# Reading substitutions in a minibinder against phosphoribosyl-ATP pyrophosphatase

The target is phosphoribosyl-ATP pyrophosphatase from *Sulfolobus acidocaldarius*: MSDNVIDKLYSIILDRMKTMKEGSYTVELIKRGKHYVAQKVGEESTEAIIASLVESQQRFVEEVSDLIYHLLVLMALENVTPQDVYKELERRMKK

The starting design is a 94-residue minibinder: GAAQKQAIYLAVARSAKLALRALRENPGDPKIQAGMTFMMQELAGLLIKASASDDIAEMRRSAEGAFGRMKSEHPDFADYFERHERELMKLFEQ

A model of the two together, with the target as the first chain:
């Protein structure tokens, strides 16, 4: 069991996919599907760019967090885990 | 100058954020999704160019190009794009 925030958030997303709890934003994203979530990733990337270039450090933290969240939802829809990403990053760090 | 560039920069960002708001508030409207996605993408590109250069004339040409493409690709929003363009172009004239 991992204590890191990324793994915990991913587990919550998977739980929402399993339960399909009404009123959950995550469930709404899942219902709309992969193409909608991919668009949300693009939107949050744009928000992070704007925050970085013309807003504030705090706004940037907020938008990066939103971006990470939507990436995790897209990963769940692709059956890609944070561990898959960690392994790839670790491989690149060793080169 | 620097004040003029900053004003242009903020106006582009504001227009991009309005497009993003429209996307969030209208998730089931395919015309809004397509038109506002195009708008946010063009304006994000313009913002990045503006951040990398102090050339006001180049910024103006880039803005004219971006709004031209917006109006051509999504004519249903032409009046909306035109209003944003007019406000931005005032800033190039000081």
């Amino acid at each position: 069991m991992s204590d890191n925030v990324i793994d915990k958030l991913y587990s919550i997303i998977l739980d929402r996919m399993k339960t399909m709890k009404e009123g959950s934003y995550t469930v709404e994203l899942i219902k709309r599907g992969k193409h909608y979530v991919a668009q949300k990733v693009g939107e949050e990337s744009t928000e992070a760019i704007i925050a970085s270039l013309v807003e504030s450090q705090q706004r940037f933290v907020e938008e990066v967090s939103d971006l990470i969240y939507h990436l995790l939802v897209l990963m769940a829809l692709e059956n890609v885990t944070p561990q898959d990403v960690y392994k790839e990053l670790e491989r690149r760090m060793k080169k | 100058g620097a004040a003029q560039k900053q004003a242009i920069y903020l106006a582009v960002a504001r227009s991009a954020k309005l497009a993003l708001r429209a996307l969030r508030e209208n998730p089931g409207d395919p015309k809004i999704q397509a038109g506002m996605t195009f708008m946010m993408q063009e304006l994000a590109g313009l913002l990045i160019k503006a951040s990398a250069s102090d050339d006001i004339a180049e910024m103006r040409r880039s803005a004219e190009g971006a709004f031209g493409r917006m109006k051509s690709e999504h004519p249903d929003f032409a009046d909306y794009f035109e209003r944003h363009e007019r406000e931005l172009m005032k800033l190039f004239e000081q």

The target site is helical. R32 and Y36 lie at one end, acidic E43, E44 and E47 surround T46 in the middle, and I49, I50, L53 and V54 form a hydrophobic patch at the other end. The binder covers it with helices 1 and 2 and their connecting loop.

All structures and binding outcomes here are computed predictions, with no measurements behind them. Each candidate is built on and compared with the incumbent, the best design so far.

## 1. L10E + M40R + H84I

This combination is predicted to be tolerated, and the start remains the incumbent. On helix 2, R40 keeps methionine's contact with target E43 and adds hydrogen bonds to target T46 and the G42 backbone. Binder position 10 still grazes target V54, while position 84 makes no steady contact. Gains and losses may cancel.

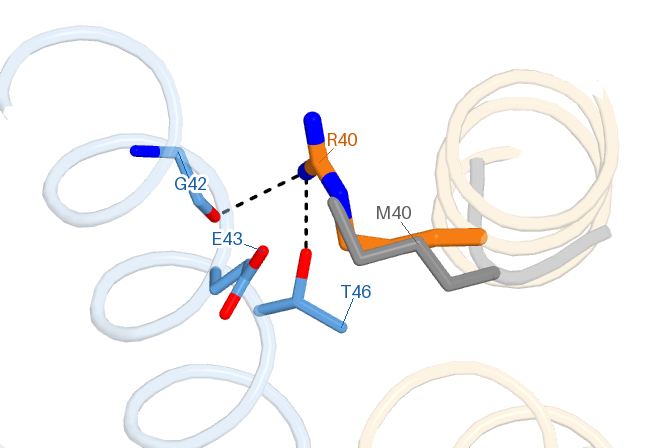
M40R beside target G42, E43 and T46, with the old side chain gray, the new one orange and target residues blue. Only one of the repeated predictions is pictured each time, with dashes for its possible hydrogen bonds; the text follows the consensus of the predictions, so the two can differ.

## 2. P27E

Predicted affinity decreases with P27E, so proline stays. This loop residue rests against target R32 and Y36, and the variant cannot be placed reliably. Glutamate could pair with arginine, but the ring's packing and rigidity probably matter more.

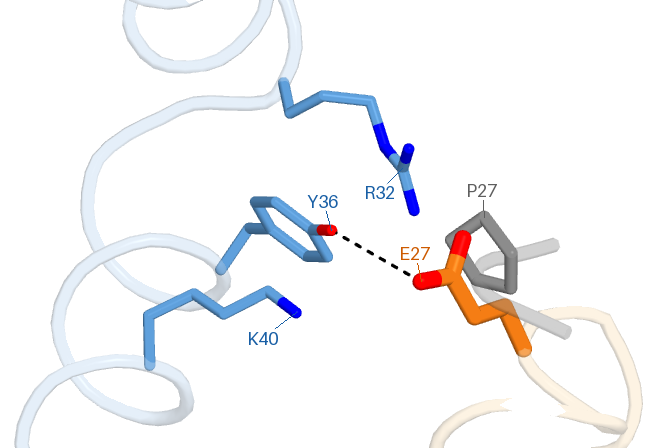
P27E with target R32, Y36 and K40.

## 3. G28D

G28D is predicted to be advantageous and becomes the incumbent. The loop glycine only brushes target R32, whereas aspartate forms a salt bridge with it. That pairing apparently outweighs a lost hydrogen bond between binder Y9 and the backbone of target L53.

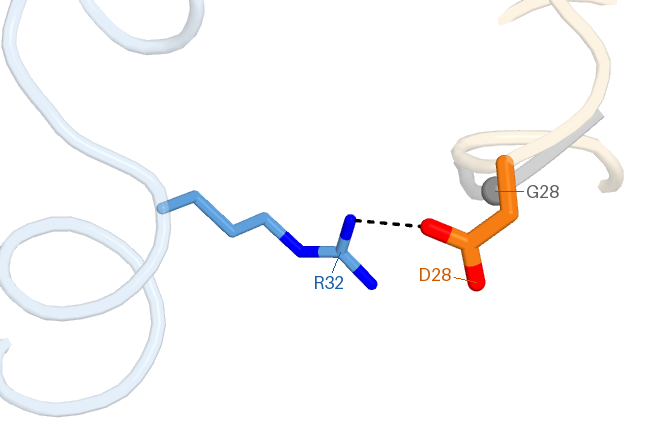
G28D beside target R32.

## 4. A16E + L20Y + R24K

This candidate is expected to be a much weaker binder and is dropped. In the incumbent's helix 1, A16 skims target I50, L20 lies against target E43, T46 and E47, and R24 pairs with that same E47. The variant has no dependable pose. An added acid near an acidic surface, or tyrosine's bulk, could be responsible.

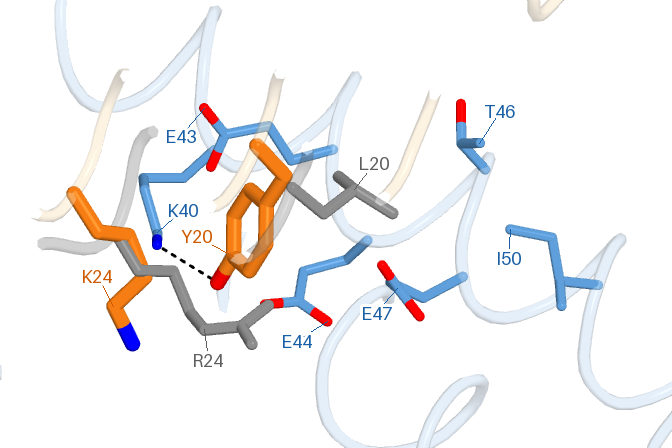
L20Y + R24K with target K40, E43, E44, T46, E47 and I50.

## 5. Y9Q + A13F + M40I

Predicted affinity decreases sharply, and the incumbent stands. Binder Y9 and A13 normally meet the hydrophobic patch, and M40 meets target G42 and E43. The new contacts are uncertain, but glutamine offers less nonpolar surface, and phenylalanine may crowd a space that fits alanine.

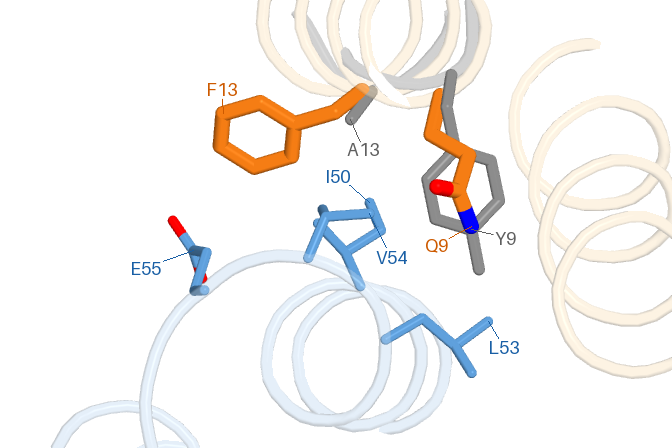
Y9Q + A13F with target I50, L53, V54 and E55.

## 6. L10E + R24V + M40Q

Together these substitutions are predicted to be damaging, and none is kept. No trustworthy pose emerges, though valine cannot reproduce the salt bridge from binder R24 to target E47. The other two substitutions make nonpolar side chains polar and may share the cost.

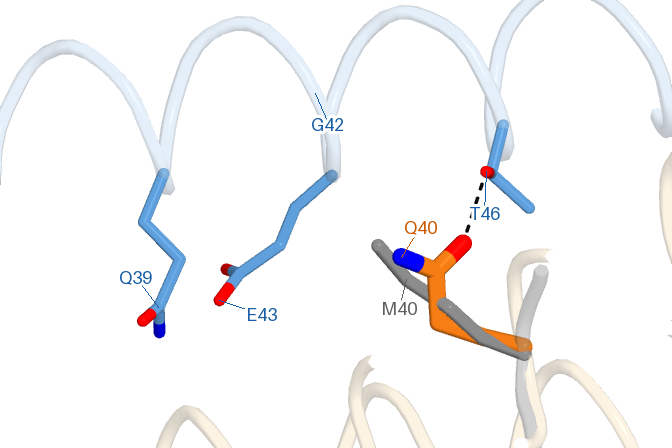
M40Q with target Q39, G42, E43 and T46.

## 7. Y9F + L47E + S51P

A far weaker binder is expected from this trio, which is set aside. All three original residues touch target L53, and binder L47 also reaches target I50. The variant's placement is unresolved. Plausibly, a charge suits this hydrophobic patch poorly and proline disturbs helix 2.

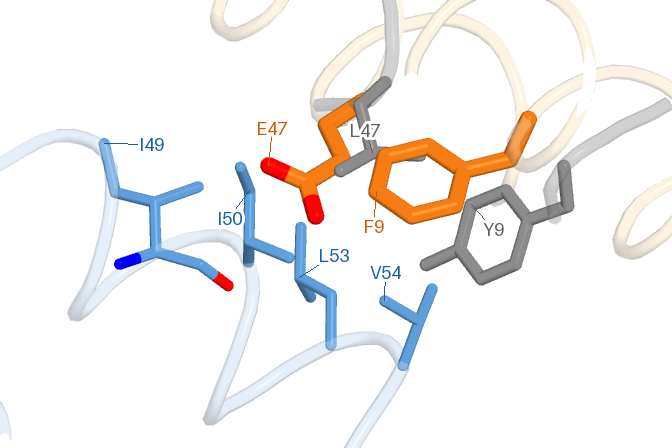
Y9F + L47E laid onto the incumbent's pose, with target I49, I50, L53 and V54.

## 8. Y9W + K17R + L47I

These substitutions are predicted to be strongly damaging, so the incumbent holds. Binder Y9 and L47 cover the hydrophobic patch, while K17 lies on target I50 and pairs with target E47 and E55. Each replacement keeps its chemical class, suggesting a problem of shape, but there is no reliable pose to show where.

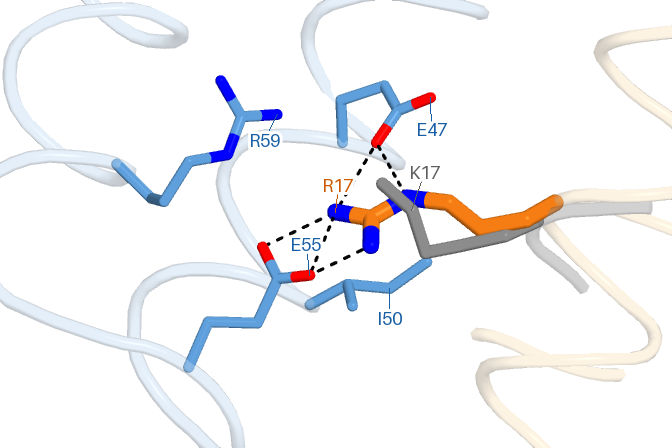
K17R with target E47, I50, E55 and R59.

## 9. A16K + D28T + I48M

Predicted affinity decreases steeply, and the candidate is discarded. Its contacts cannot be assigned with confidence. Threonine lacks the charge that pairs binder D28 with target R32, and methionine alters the side chain facing target I49. Both candidates placing a long, charged residue at binder position 16 fare badly, although neither isolates it.

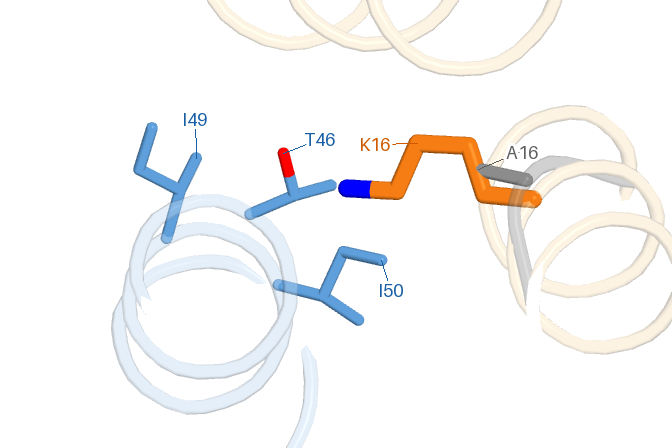
A16K superimposed on the incumbent's pose, with target T46, I49 and I50.

## 10. L10E

Alone, L10E is predicted to be damaging and is not adopted. This helix 1 position loses its light touch on target V54. On helix 2, binder L47 and S51 both lose target L53, and L47 also loses target I50. A charge at the edge seems to loosen packing across the patch, which may have masked a benefit in candidate 1.

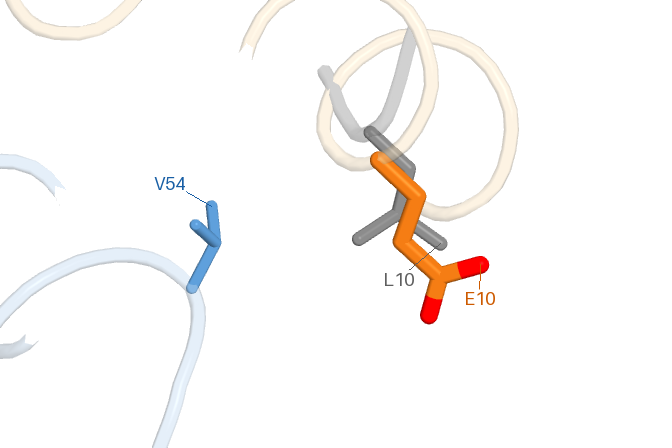
L10E beside target V54.

## 11. Y9M + L20I + M40K

This candidate is expected to be a stronger binder and takes over as incumbent. Each new side chain touches fewer target residues: M9 keeps V54, I20 keeps T46 and E47, and binder K40 keeps E43. However, binder R24 gains salt bridges to target E43 and E44, despite approaching the target's own positively charged K40. Those bridges may explain the gain, though no single substitution can be credited.

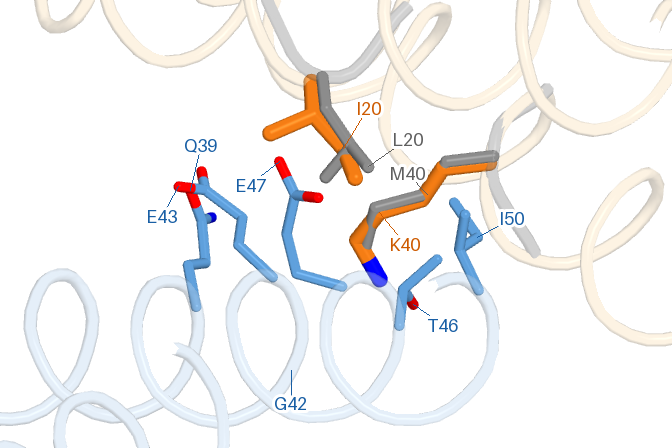
L20I + M40K with target Q39, G42, E43, T46, E47 and I50.

## 12. K40M

Predicted affinity increases when K40M restores the binder's methionine, and this is carried forward. M40 contacts target T46 as well as E43, and binder I20 now reaches E43 too. Packing against T46 appears more useful here than positive charge alone, and the previous gain probably came despite the lysine.

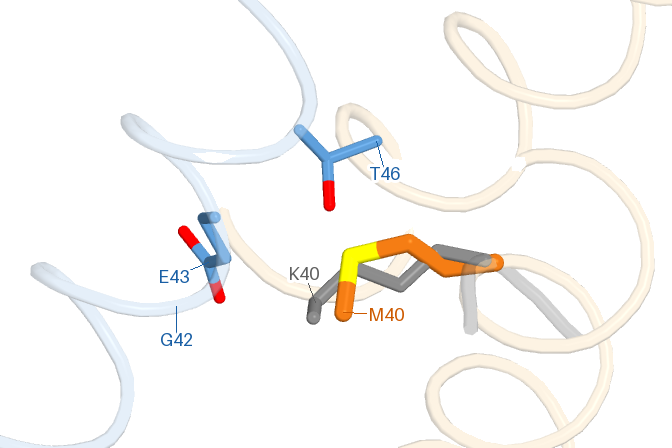
K40M with target G42, E43 and T46.

## 13. I20M + D28E

The pair is predicted to be severely damaging and is rejected. Both positions keep their target partners, but binder R24 loses its bridges to target E43 and E44. Those bridges are also absent with leucine at position 20, so β-branched isoleucine may help position R24. A cost from D28E cannot be excluded.

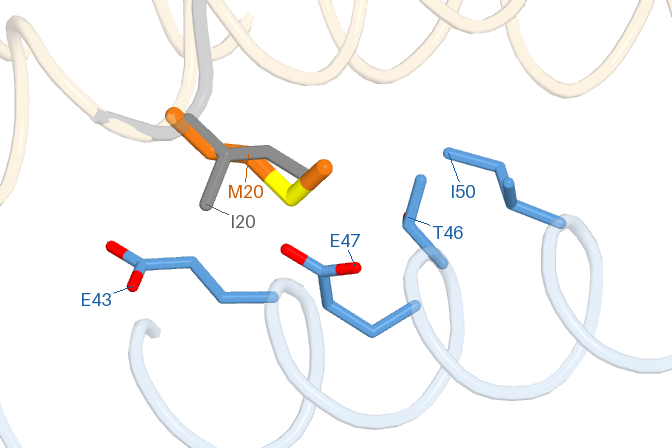
I20M with target E43, T46, E47 and I50.

## 14. K17L

K17L is expected to give a weaker binder, so lysine remains on helix 1. Leucine retains contact with target I50, touches target E47 and removes a like charge near target R59, but forfeits the salt bridge to target E55. That bridge seems the more valuable interaction.

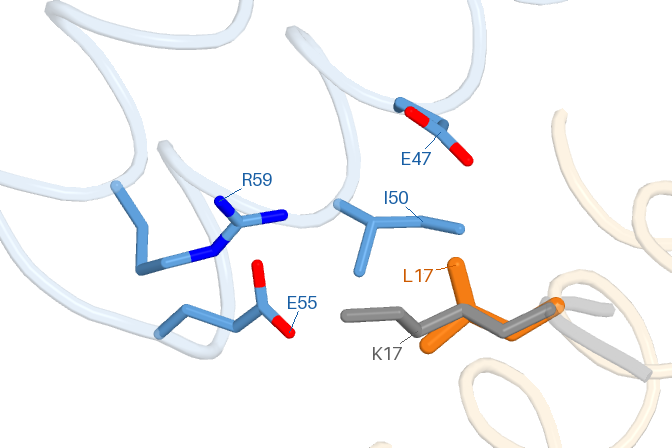
K17L with target E47, I50, E55 and R59.

## 15. A44N

With A44N, predicted affinity decreases greatly, and alanine is retained. This helix 2 position goes from grazing target T46 to packing against it, so the contacts do not explain the result. Asparagine may be too large, or bury an amide without hydrogen-bond partners.

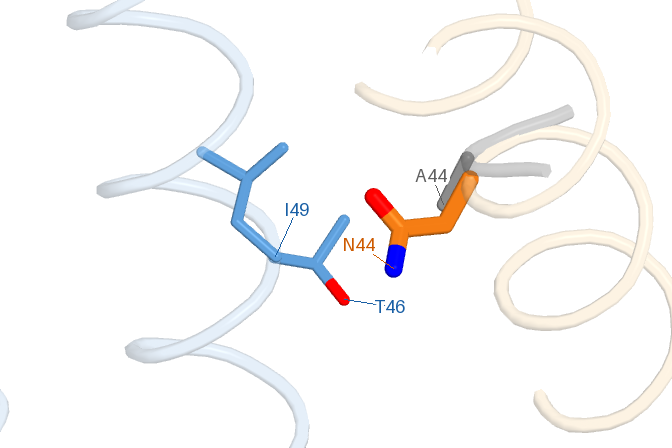
A44N with target T46 and I49.

## 16. Q33L + M40R

These helix 2 substitutions are predicted to be advantageous, and both enter the incumbent. L33 sits against target Q39, which the glutamine scarcely reached, although binder T37 loses its hydrogen bond to Q39. R40 preserves packing with target E43 and T46, adds G42, and hydrogen-bonds to T46 and the G42 backbone. Arginine thus offers contacts that lysine lacked, but its contribution cannot be separated from leucine's.

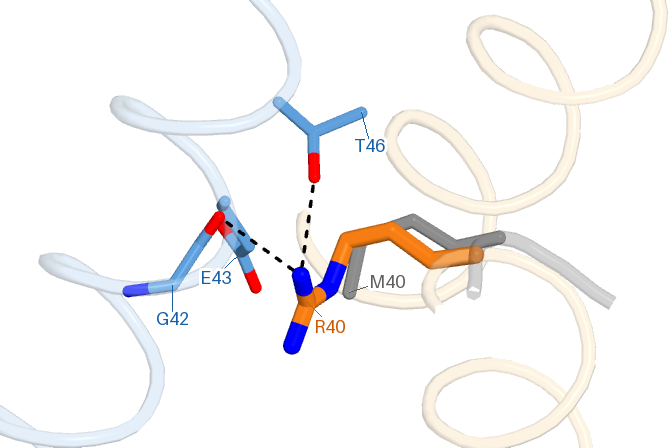
M40R with target G42, E43 and T46.

## 17. M9A + M36A + Y80K

Predicted affinity decreases, leaving the incumbent in place. Alanine at binder position 9 hardly reaches target V54, and a regained bridge from binder K17 to target E47 apparently does not compensate. Binder positions 36 and 80 make no steady target contact, but could affect the fold.

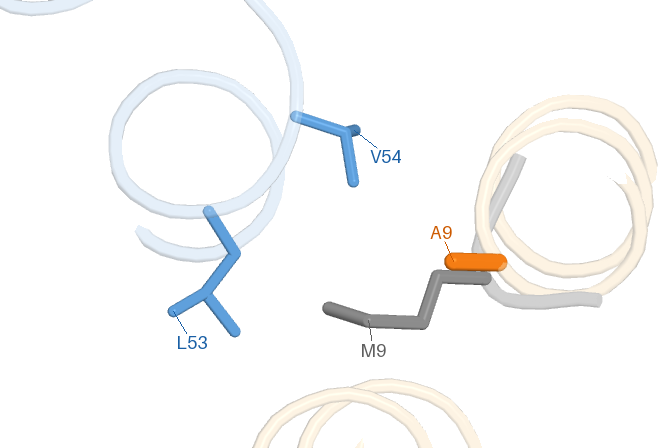
M9A with target L53 and V54.

## 18. I48V

I48V is predicted to be tolerated, and the incumbent is unchanged. On helix 2, the shorter valine trades packing against target I49 for glancing contacts with target I49 and L53. This position seems to accept a slightly smaller hydrophobic residue.

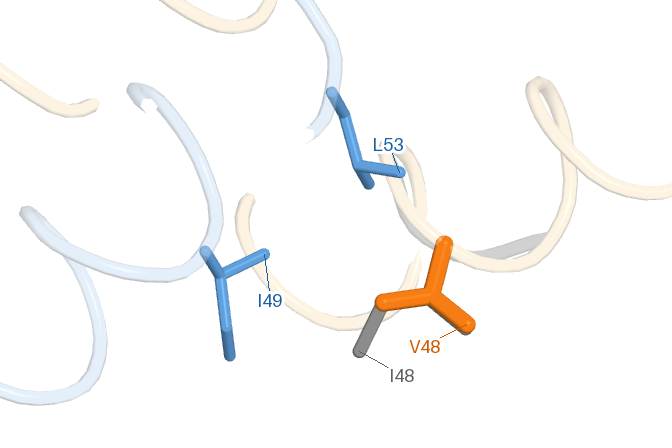
I48V with target I49 and L53.

## What this target wants from a binder

The best design is candidate 16: GAAQKQAIMLAVARSAKLAIRALRENPDDPKILAGMTFMRQELAGLLIKASASDDIAEMRRSAEGAFGRMKSEHPDFADYFERHERELMKLFEQ

It carries Y9M + L20I + G28D + Q33L + M40R, has a confidently modelled interface, and is expected to be a much stronger binder than the start.

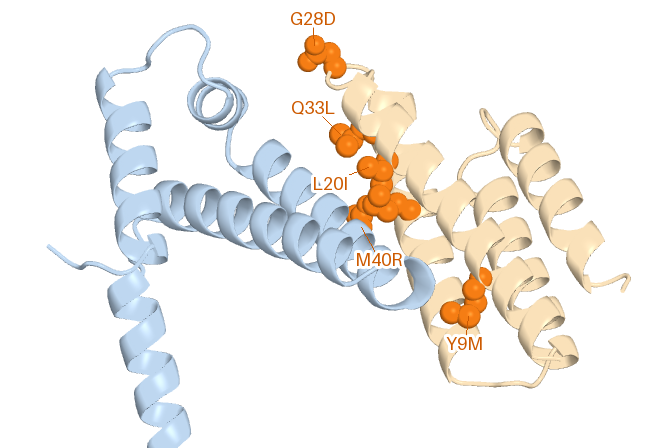
The final complex, with the target pale blue, the binder pale orange and side chains that differ from the start as orange spheres.

The predictions favor matching each part of the site. At the loop end, binder P27 packs against target R32 and Y36, while D28 supplies an acid for R32. Nearby, binder L33 covers target Q39. Over the acidic middle, the favored binder combines nonpolar I20 and L23 with two arginines, R24 for salt bridges and R40 for packing and hydrogen bonds around target T46. Over the hydrophobic patch, it places nonpolar side chains at positions 9, 10, 13, 47 and 48, with K17 reaching target E55.

The predictions argue against glutamate at binder positions 10 and 27, losing the charge at 17, and replacing small A44 with asparagine. Less certainly, because the substitutions came in groups, they also discourage bulk at 13 and 16, charge at 47, and changes that cost R24 its salt bridges.